A helical minibinder against prefoldin subunit 1

The target was prefoldin subunit 1 from Agaricomycotina, taken as this sequence: MSTLSDDTLRKILLQIQTQAITSQKQLAVVKAQITSKEKERRILALQVKELGNVPGDGGMYKGVGKMFIEQPRQEINKENVEQEKQLAEDVQNLSKKAKYLEKQFDEANNQLKDIFHAQKRQEQS

The starting binder had 76 residues: SLIERQLDAIEEFLEWILKSPKEPFRRVARRGLARVHRIRRLVRRGPSPEELDRLQAEANEVMAEGFAAAREALAQ

Predicted complex (target, then binder):
Amino acid sequence: MSTLSDDTLRKILLQIQTQAITSQKQLAVVKAQITSKEKERRILALQVKELGNVPGDGGMYKGVGKMFIEQPRQEINKENVEQEKQLAEDVQNLSKKAKYLEKQFDEANNQLKDIFHAQKRQEQS
Amino acid sequence: SLIERQLDAIEEFLEWILKSPKEPFRRVARRGLARVHRIRRLVRRGPSPEELDRLQAEANEVMAEGFAAAREALAQ
């Protein structure tokens, strides 16, 4: 009995296509951001390991623009801990966004299947 | 996997287009199905992340071409 006009069906297909392509493209960007953040975490872990090999009696220096200033080992360790915490939070938030985008992509595919299942049923009845 | 679920949906869609009475739309559907089957074989071989991204982009292209054909067929 329901008679979706051909024009309505065309609009629904466009909406499905838009959602699938947009969510997939946004997902690719988010995955690249996660990869970049994970790379930063690995670099930070290597820097922390290398700083741990420096004798504790020596001063440490931090690059500030084109200048270096001596910084206590305790302050450098605090900054590394805070930076790791921020990177971990960033990855967690990006991962949640990725899961949302995957759900959006799946919803578009399921809508497409539902339309064709309904069309097959209408053609056979 | 996500891409395999998409390929399943695209395949069903293209099979529906293949029933079109007009040859240009059937031709798009046949070409698209061949691409879907090729993409699926490559996905099952365990591609690198970079290869998977390229296969995903191609799957999106196949879907877009099929949708364009369907919209044109419905307008007639």

The site lay on two helical stretches of the target. The binder's first helix ran along the later one, from target E102 to E123, where the hydrophobic F105, L112 and F116 were interspersed with polar and charged residues. Its third helix mainly followed the earlier stretch, from target D6 to Q24, passing over L9, L13, L14 and I16. Every structure and effect described here was computed, and none was measured. Each step made one substitution in the working design, meaning the best design up to that point.

The first step was Q6A, in the binder's first helix, where the glutamine had rested against target F105 and N109. With the starting design as the baseline, Q6A lowered predicted affinity. The variant could not be placed on the target with confidence, so its contacts were unknown. Alanine may have been too short to reach the surface that glutamine covered.

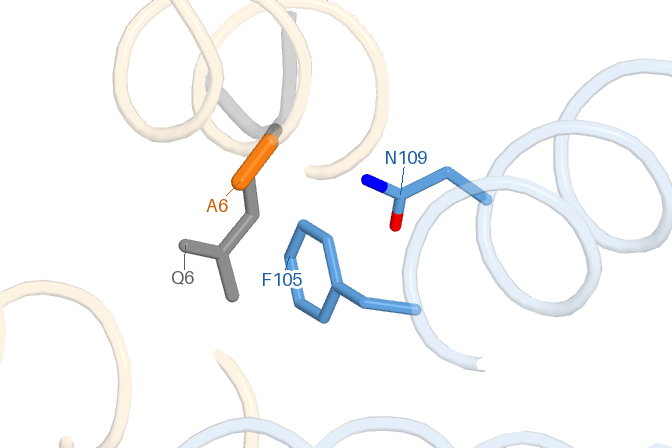
Q6A is shown with target F105 and N109, with the old side chain gray, the new one orange and target residues blue. Dashes in these pictures mark polar contacts in a single prediction; the text follows the consensus of the predictions, so the two can differ.

L2Y put an aromatic ring one turn earlier, in place of a leucine that touched target E102 and F105. As far as predicted binding went, it was detrimental. No reliable model of the complex emerged, but a rigid ring may have fitted this surface less well than leucine did.

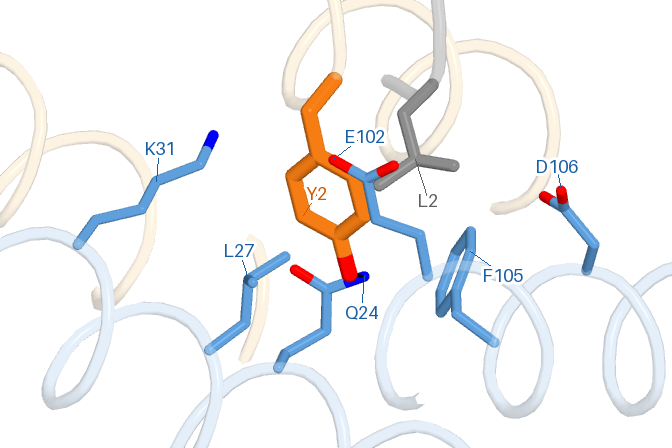
L2Y is shown with target residues including E102, F105 and D106.

Near the end of the binder's third helix, L74Y replaced a leucine that lay against target D6, L9 and R10. The computed verdict was unfavorable. The binding geometry was uncertain, and one possibility was that tyrosine needed more room than this patch offered.

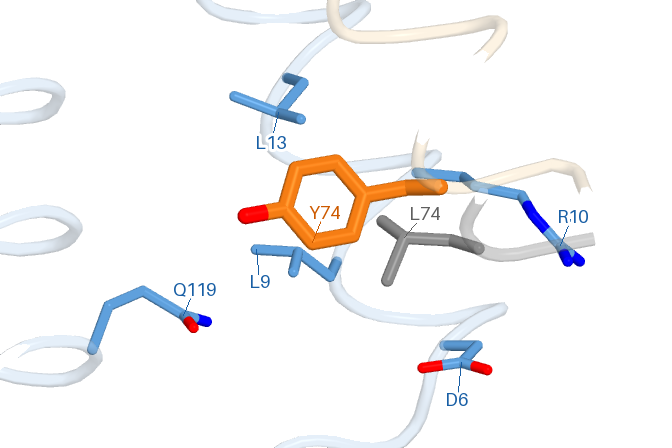
L74Y is shown with target D6, L9, R10, L13 and Q119.

L74V tried a smaller side chain in place of the same leucine, opposite target D6, L9 and R10. Under this substitution, predicted affinity moved downward, again without a dependable structure. Valine has less reach than leucine and is less suited to a helix. Together with the tyrosine result, this suggested a preference for leucine's size and shape. The starting sequence remained the working design.

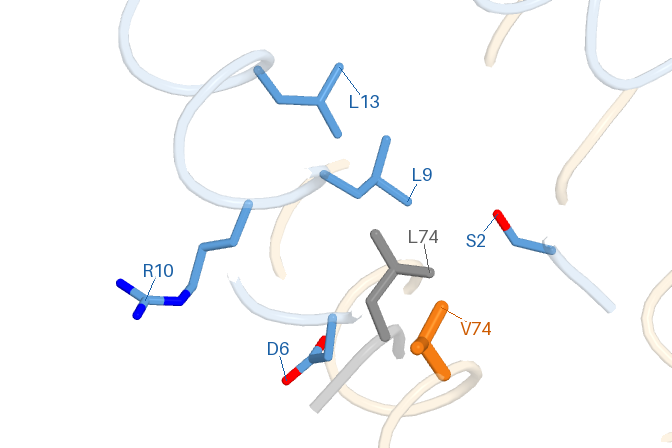
L74V is shown with target S2, D6, L9, R10 and L13.

K19R exchanged one positive residue for another in the binder's first helix, where lysine had only grazed target E123. Once it was made, the predicted interaction was greatly strengthened, and the variant became the working design. R19 formed a salt bridge with target E123, probably helped by arginine's longer reach and its broad guanidinium group, which pairs well with a carboxylate.

Other contacts shifted too. Binder E15 gained a salt bridge to target K120, binder R5 added packing against target D106, and binder A9 reached target L112, while binder N60 lost its packing against target Q24. Part of the benefit may therefore have come from a closer seating of the whole first helix.

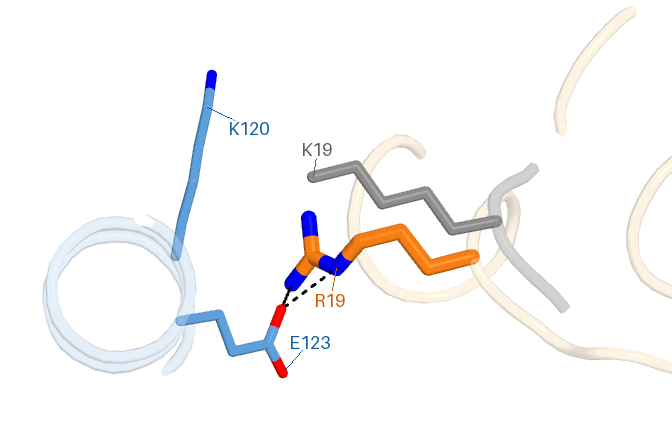
K19R is shown with target K120 and E123.

F67I altered a third-helix phenylalanine that spanned both target stretches, touching L13, I16 and Q17 on one and L112 on the other. Relative to the working design, which now carried R19, it sharply lowered predicted affinity. No trustworthy arrangement was found for the pair. Isoleucine kept the hydrophobic character but presumably could not cover the same area as the ring.

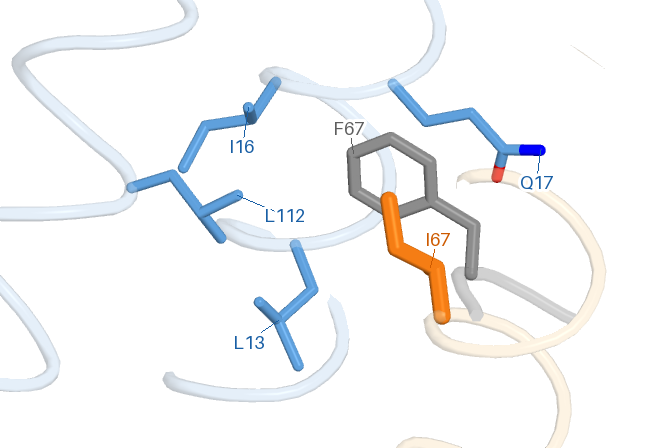
F67I is shown with target L13, I16, Q17 and L112.

F67T put a small polar residue where that ring had met target L13, I16, Q17 and L112. For predicted binding, this was strongly detrimental. The new contacts could not be established, though threonine would be expected to leave much of this largely hydrophobic space unfilled.

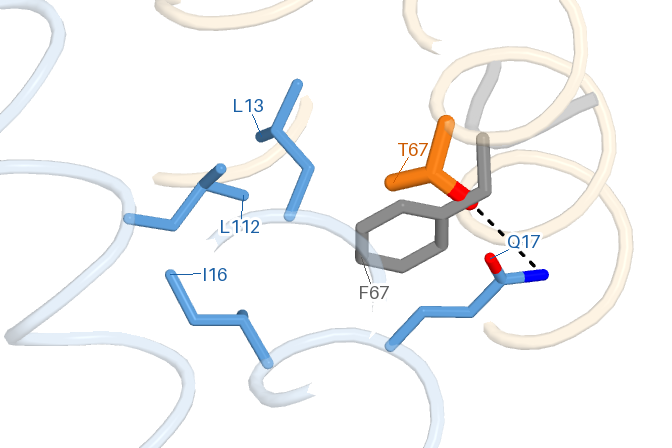
F67T is shown with target L13, I16, Q17 and L112.

Q6E turned the binder amide beside target F105 and N109 into a carboxylate of nearly the same shape. The computed verdict was a large loss, and the binder's placement was left in doubt. A likely cost was stripping water from a charged group next to an aromatic ring. Read alongside Q6A, the result suggested that both length and neutrality mattered here.

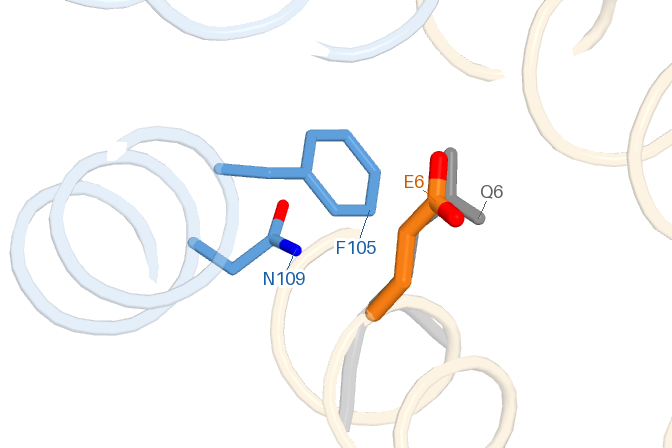
Q6E is shown laid onto the earlier design's pose, with target F105 and N109.

F67L substituted leucine for the binder phenylalanine lying among target L13, I16, Q17 and L112. Predicted affinity moved steeply downward, and no convincing complex was obtained. Because leucine is hydrophobic and favors helices, neither polarity nor poor helix formation could explain all the losses at this position. The common factor appeared to be removal of the broad, flat ring.

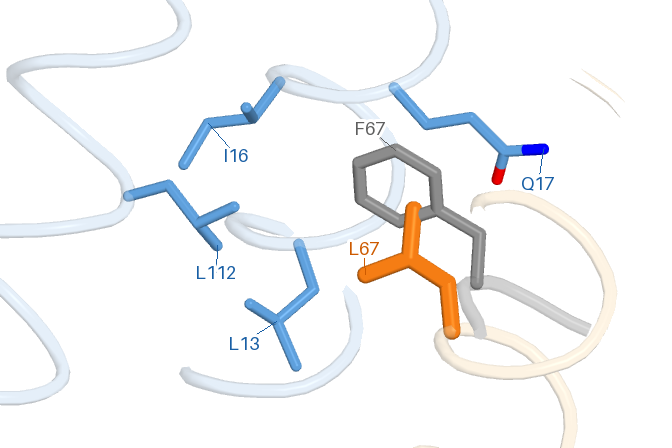
F67L is shown with target L13, I16, Q17 and L112.

A9E enlarged a first-helix alanine that sat against target N109, L112 and K113. Once it was made, the predicted interaction was severely undermined. Glutamate might in principle have paired with target K113, but there was no reliable structure to support this. The helices probably approached too closely here to admit a larger, charged group.

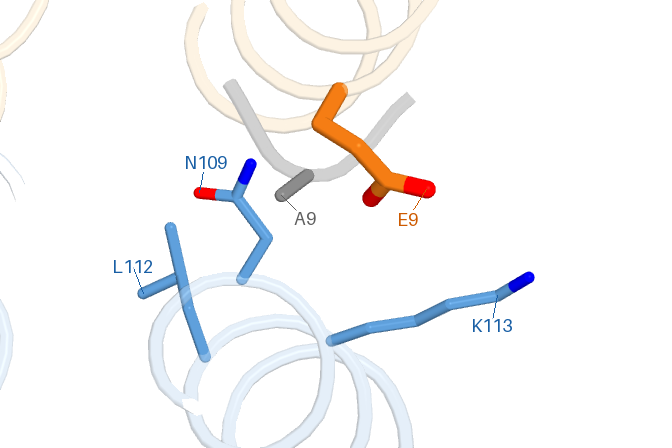
A9E is shown with target N109, L112 and K113.

Q56V replaced a glutamine of the binder's third helix that leaned on target Q24, at the edge of the site. Against the working design, it greatly lowered predicted affinity. Valine scarcely reached Q24. Farther away, binder A9 lost contact with target L112 and K113, and binder E15 lost its salt bridge to target K120. The shorter, branched residue may thus have altered how the entire binder sat.

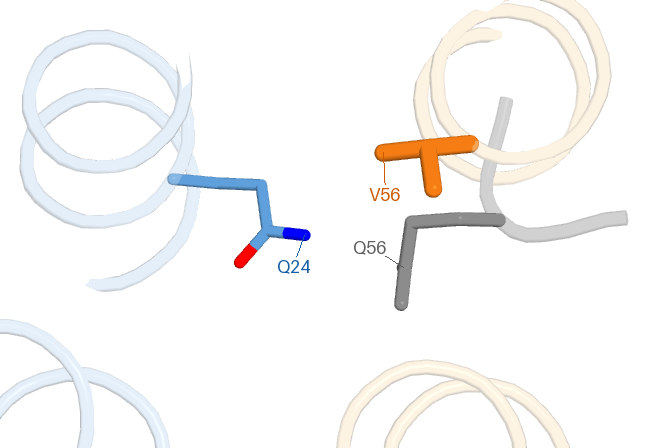
Q56V is shown with target Q24.

L2I swapped an isomer for the binder leucine that, in the working design, touched target E102, F105 and D106. In terms of predicted binding, it was highly detrimental, and the variant had no well-defined position on the target. Isoleucine has the same volume but branches nearer the backbone. With tyrosine also disfavored, this position seemed to depend on leucine's particular shape.

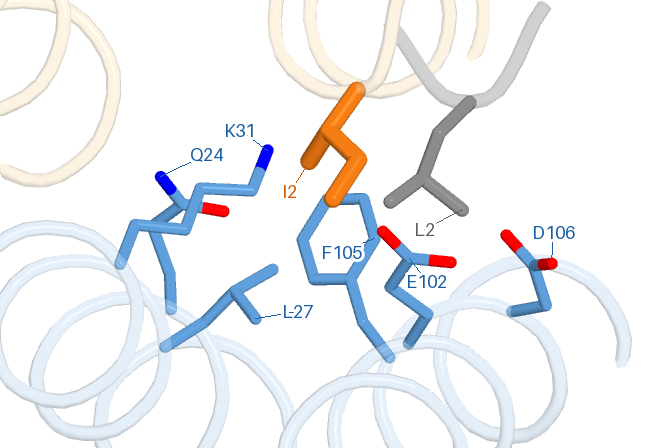
L2I is shown with target residues including E102, F105 and D106.

A9N introduced a neutral amide where the binder's alanine met target N109, L112 and K113. The computed verdict was strongly unfavorable, with no secure picture of the contacts. Since an uncharged residue had now failed as glutamate had, crowding was a better shared explanation than charge.

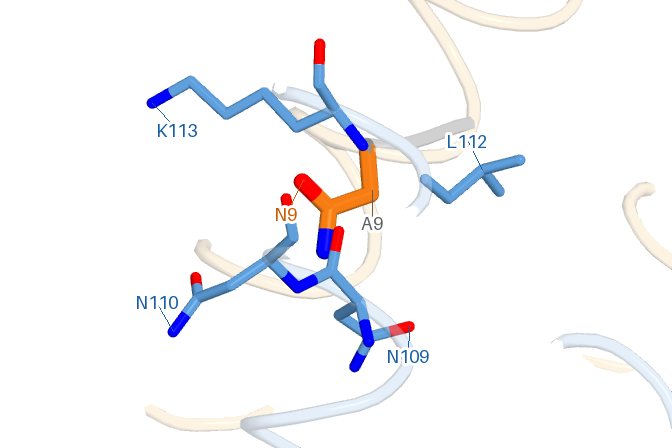
A9N is shown laid onto the earlier design's pose, with target N109, N110, L112 and K113.

F13S removed a ring from the binder's first helix that had contacted target L13, L112 and F116. Under this substitution, modelled affinity fell a long way. Serine retained only the contact with F116. Binder E12 also lost a hydrogen bond to target H117, and binder W16 and F67 lost their packing against target L9 and I16, respectively.

There were gains along the third helix: binder N60 hydrogen-bonded to target Q24, binder M63 met target A20, and binder R71 made a backbone hydrogen bond with target R10. These apparently could not make up for the hydrophobic packing lost at the center of the interface.

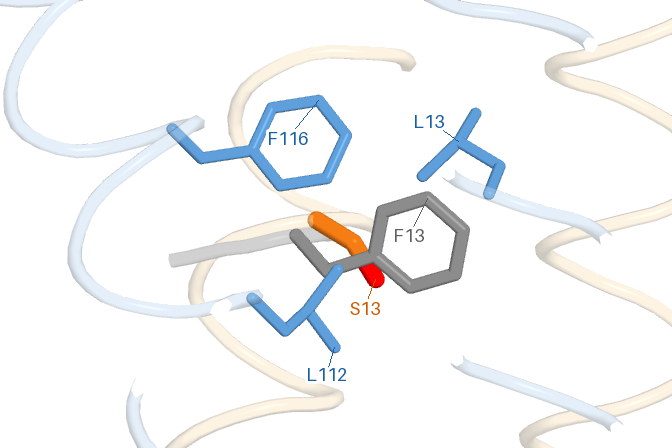
F13S is shown with target L13, L112 and F116.

R5L replaced a first-helix arginine that both lay against target D106 and formed a salt bridge with it. With leucine there, the predicted interaction was much weakened. The complex could not be modelled with confidence, but leucine cannot form an ion pair, and leaving the aspartate without its partner was a plausible cause.

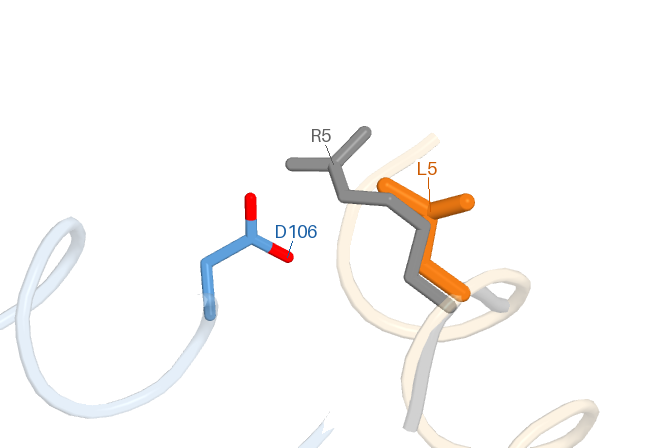
R5L is shown laid onto the earlier design's pose, with target D106.

E15Q neutralized the first-helix glutamate that formed a salt bridge with target K120. It kept predicted affinity at about the level of the working design and was not carried forward. Glutamine made only glancing contact with K120. This bridge therefore seemed to contribute little, perhaps because water could satisfy both charges nearly as well.

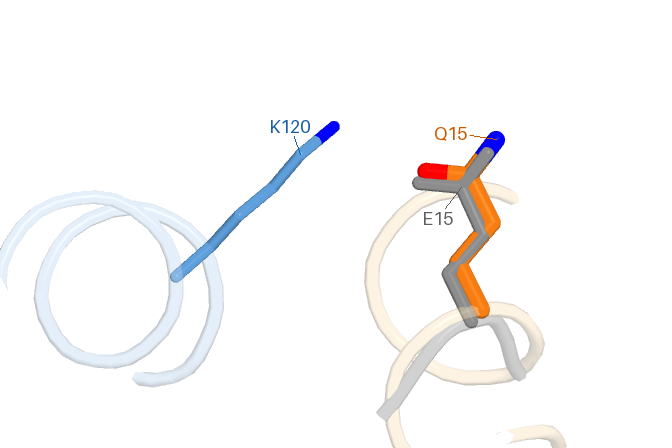
E15Q is shown with target K120.

R71F changed a third-helix arginine whose contact in the working design was a hydrogen bond to target Q17. As far as predicted binding went, it was beneficial, and it joined K19R in the working design. The ring settled against target R10, L13, L14 and Q17, although binder F67 lost contact with target I16. Covering the leucines probably outweighed the lost hydrogen bond, and removing a positive charge near target R10 may also have helped.

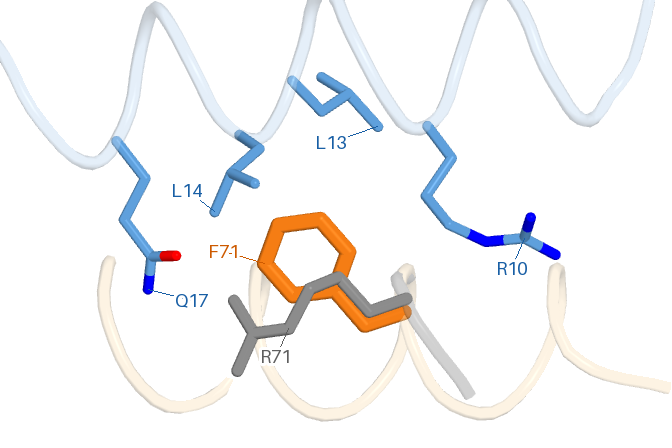
R71F is shown with target R10, L13, L14 and Q17.

F71Y added a hydroxyl to the binder ring that now lay on target R10, L13, L14 and Q17. The computed effect was negligible, and F71 was retained. Tyrosine hydrogen-bonded to target Q17 and to the backbone of L13, and still covered L13, L14 and Q17, but no longer R10. The new bonds may have done little more than repay the lost packing and the cost of taking the hydroxyl out of water.

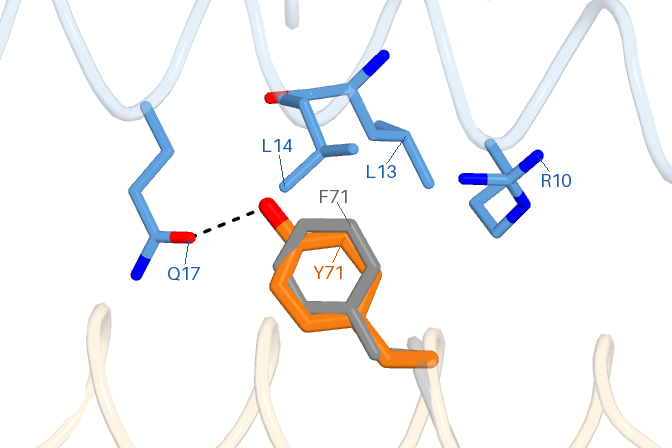
F71Y is shown with target R10, L13, L14 and Q17.

A9N was tried again, now with F71 present and the binder's alanine still against target N109, L112 and K113. Predicted affinity moved far downward, and again no reliable placement was found. The change in the third helix had evidently not made room for a larger residue on the first.

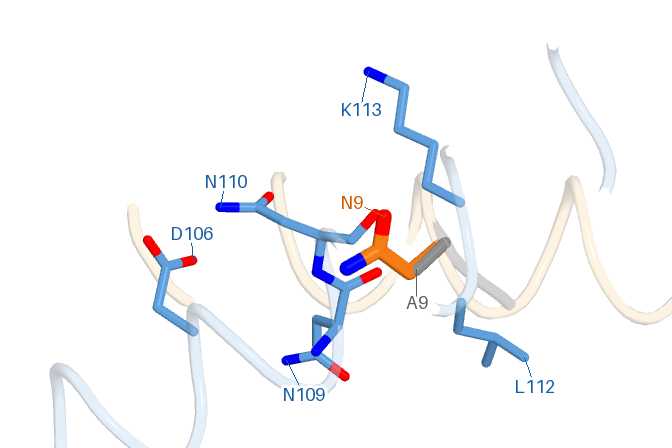
A9N is shown laid onto the pose of the design carrying F71, with target D106, N109, N110, L112 and K113.

The best design overall carried K19R and R71F. Its interface was modelled with confidence, and it was predicted to bind far better than the starting binder.

Its sequence was: SLIERQLDAIEEFLEWILRSPKEPFRRVARRGLARVHRIRRLVRRGPSPEELDRLQAEANEVMAEGFAAAFEALAQ

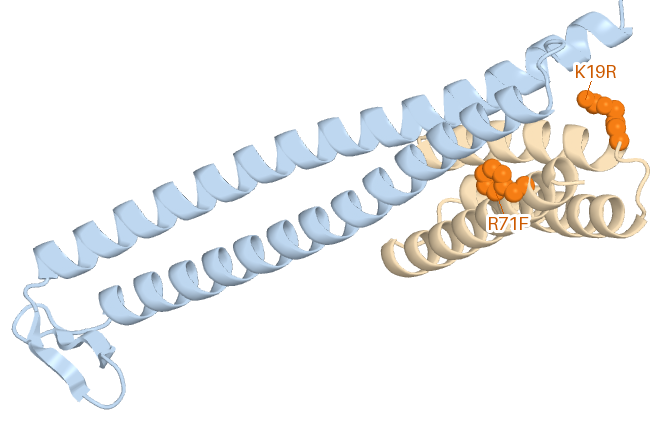
The final complex is shown with the target pale blue, the binder pale orange and the substituted side chains, R19 and F71, as orange spheres.

The predictions favored a binder that laid aromatic rings across the target's hydrophobic surface. Binder F13 and F67 each reached both L13 and L112 of the target, and every smaller replacement tried was very costly. At binder position 71, phenylalanine over target L13 and L14 was preferred to arginine, and tyrosine served about equally well. Toward either end of the first helix, the predictions favored arginine opposite an acidic residue, with binder R5 facing target D106 and binder R19 facing target E123. Lysine was a poor stand-in at position 19, whereas the charge on binder E15 was dispensable.

Around these anchors, the models preferred leucine at binder positions 2 and 74, glutamine at 6 and 56, and a small alanine at 9. They argued against added bulk at 9, a negative charge or a short side chain at 6, tyrosine at 2 or 74, and the beta-branched residues tried at 2, 56, 67 and 74. Most of the disfavored variants gave no dependable structure, so these predicted preferences were clearer than the reasons proposed for them.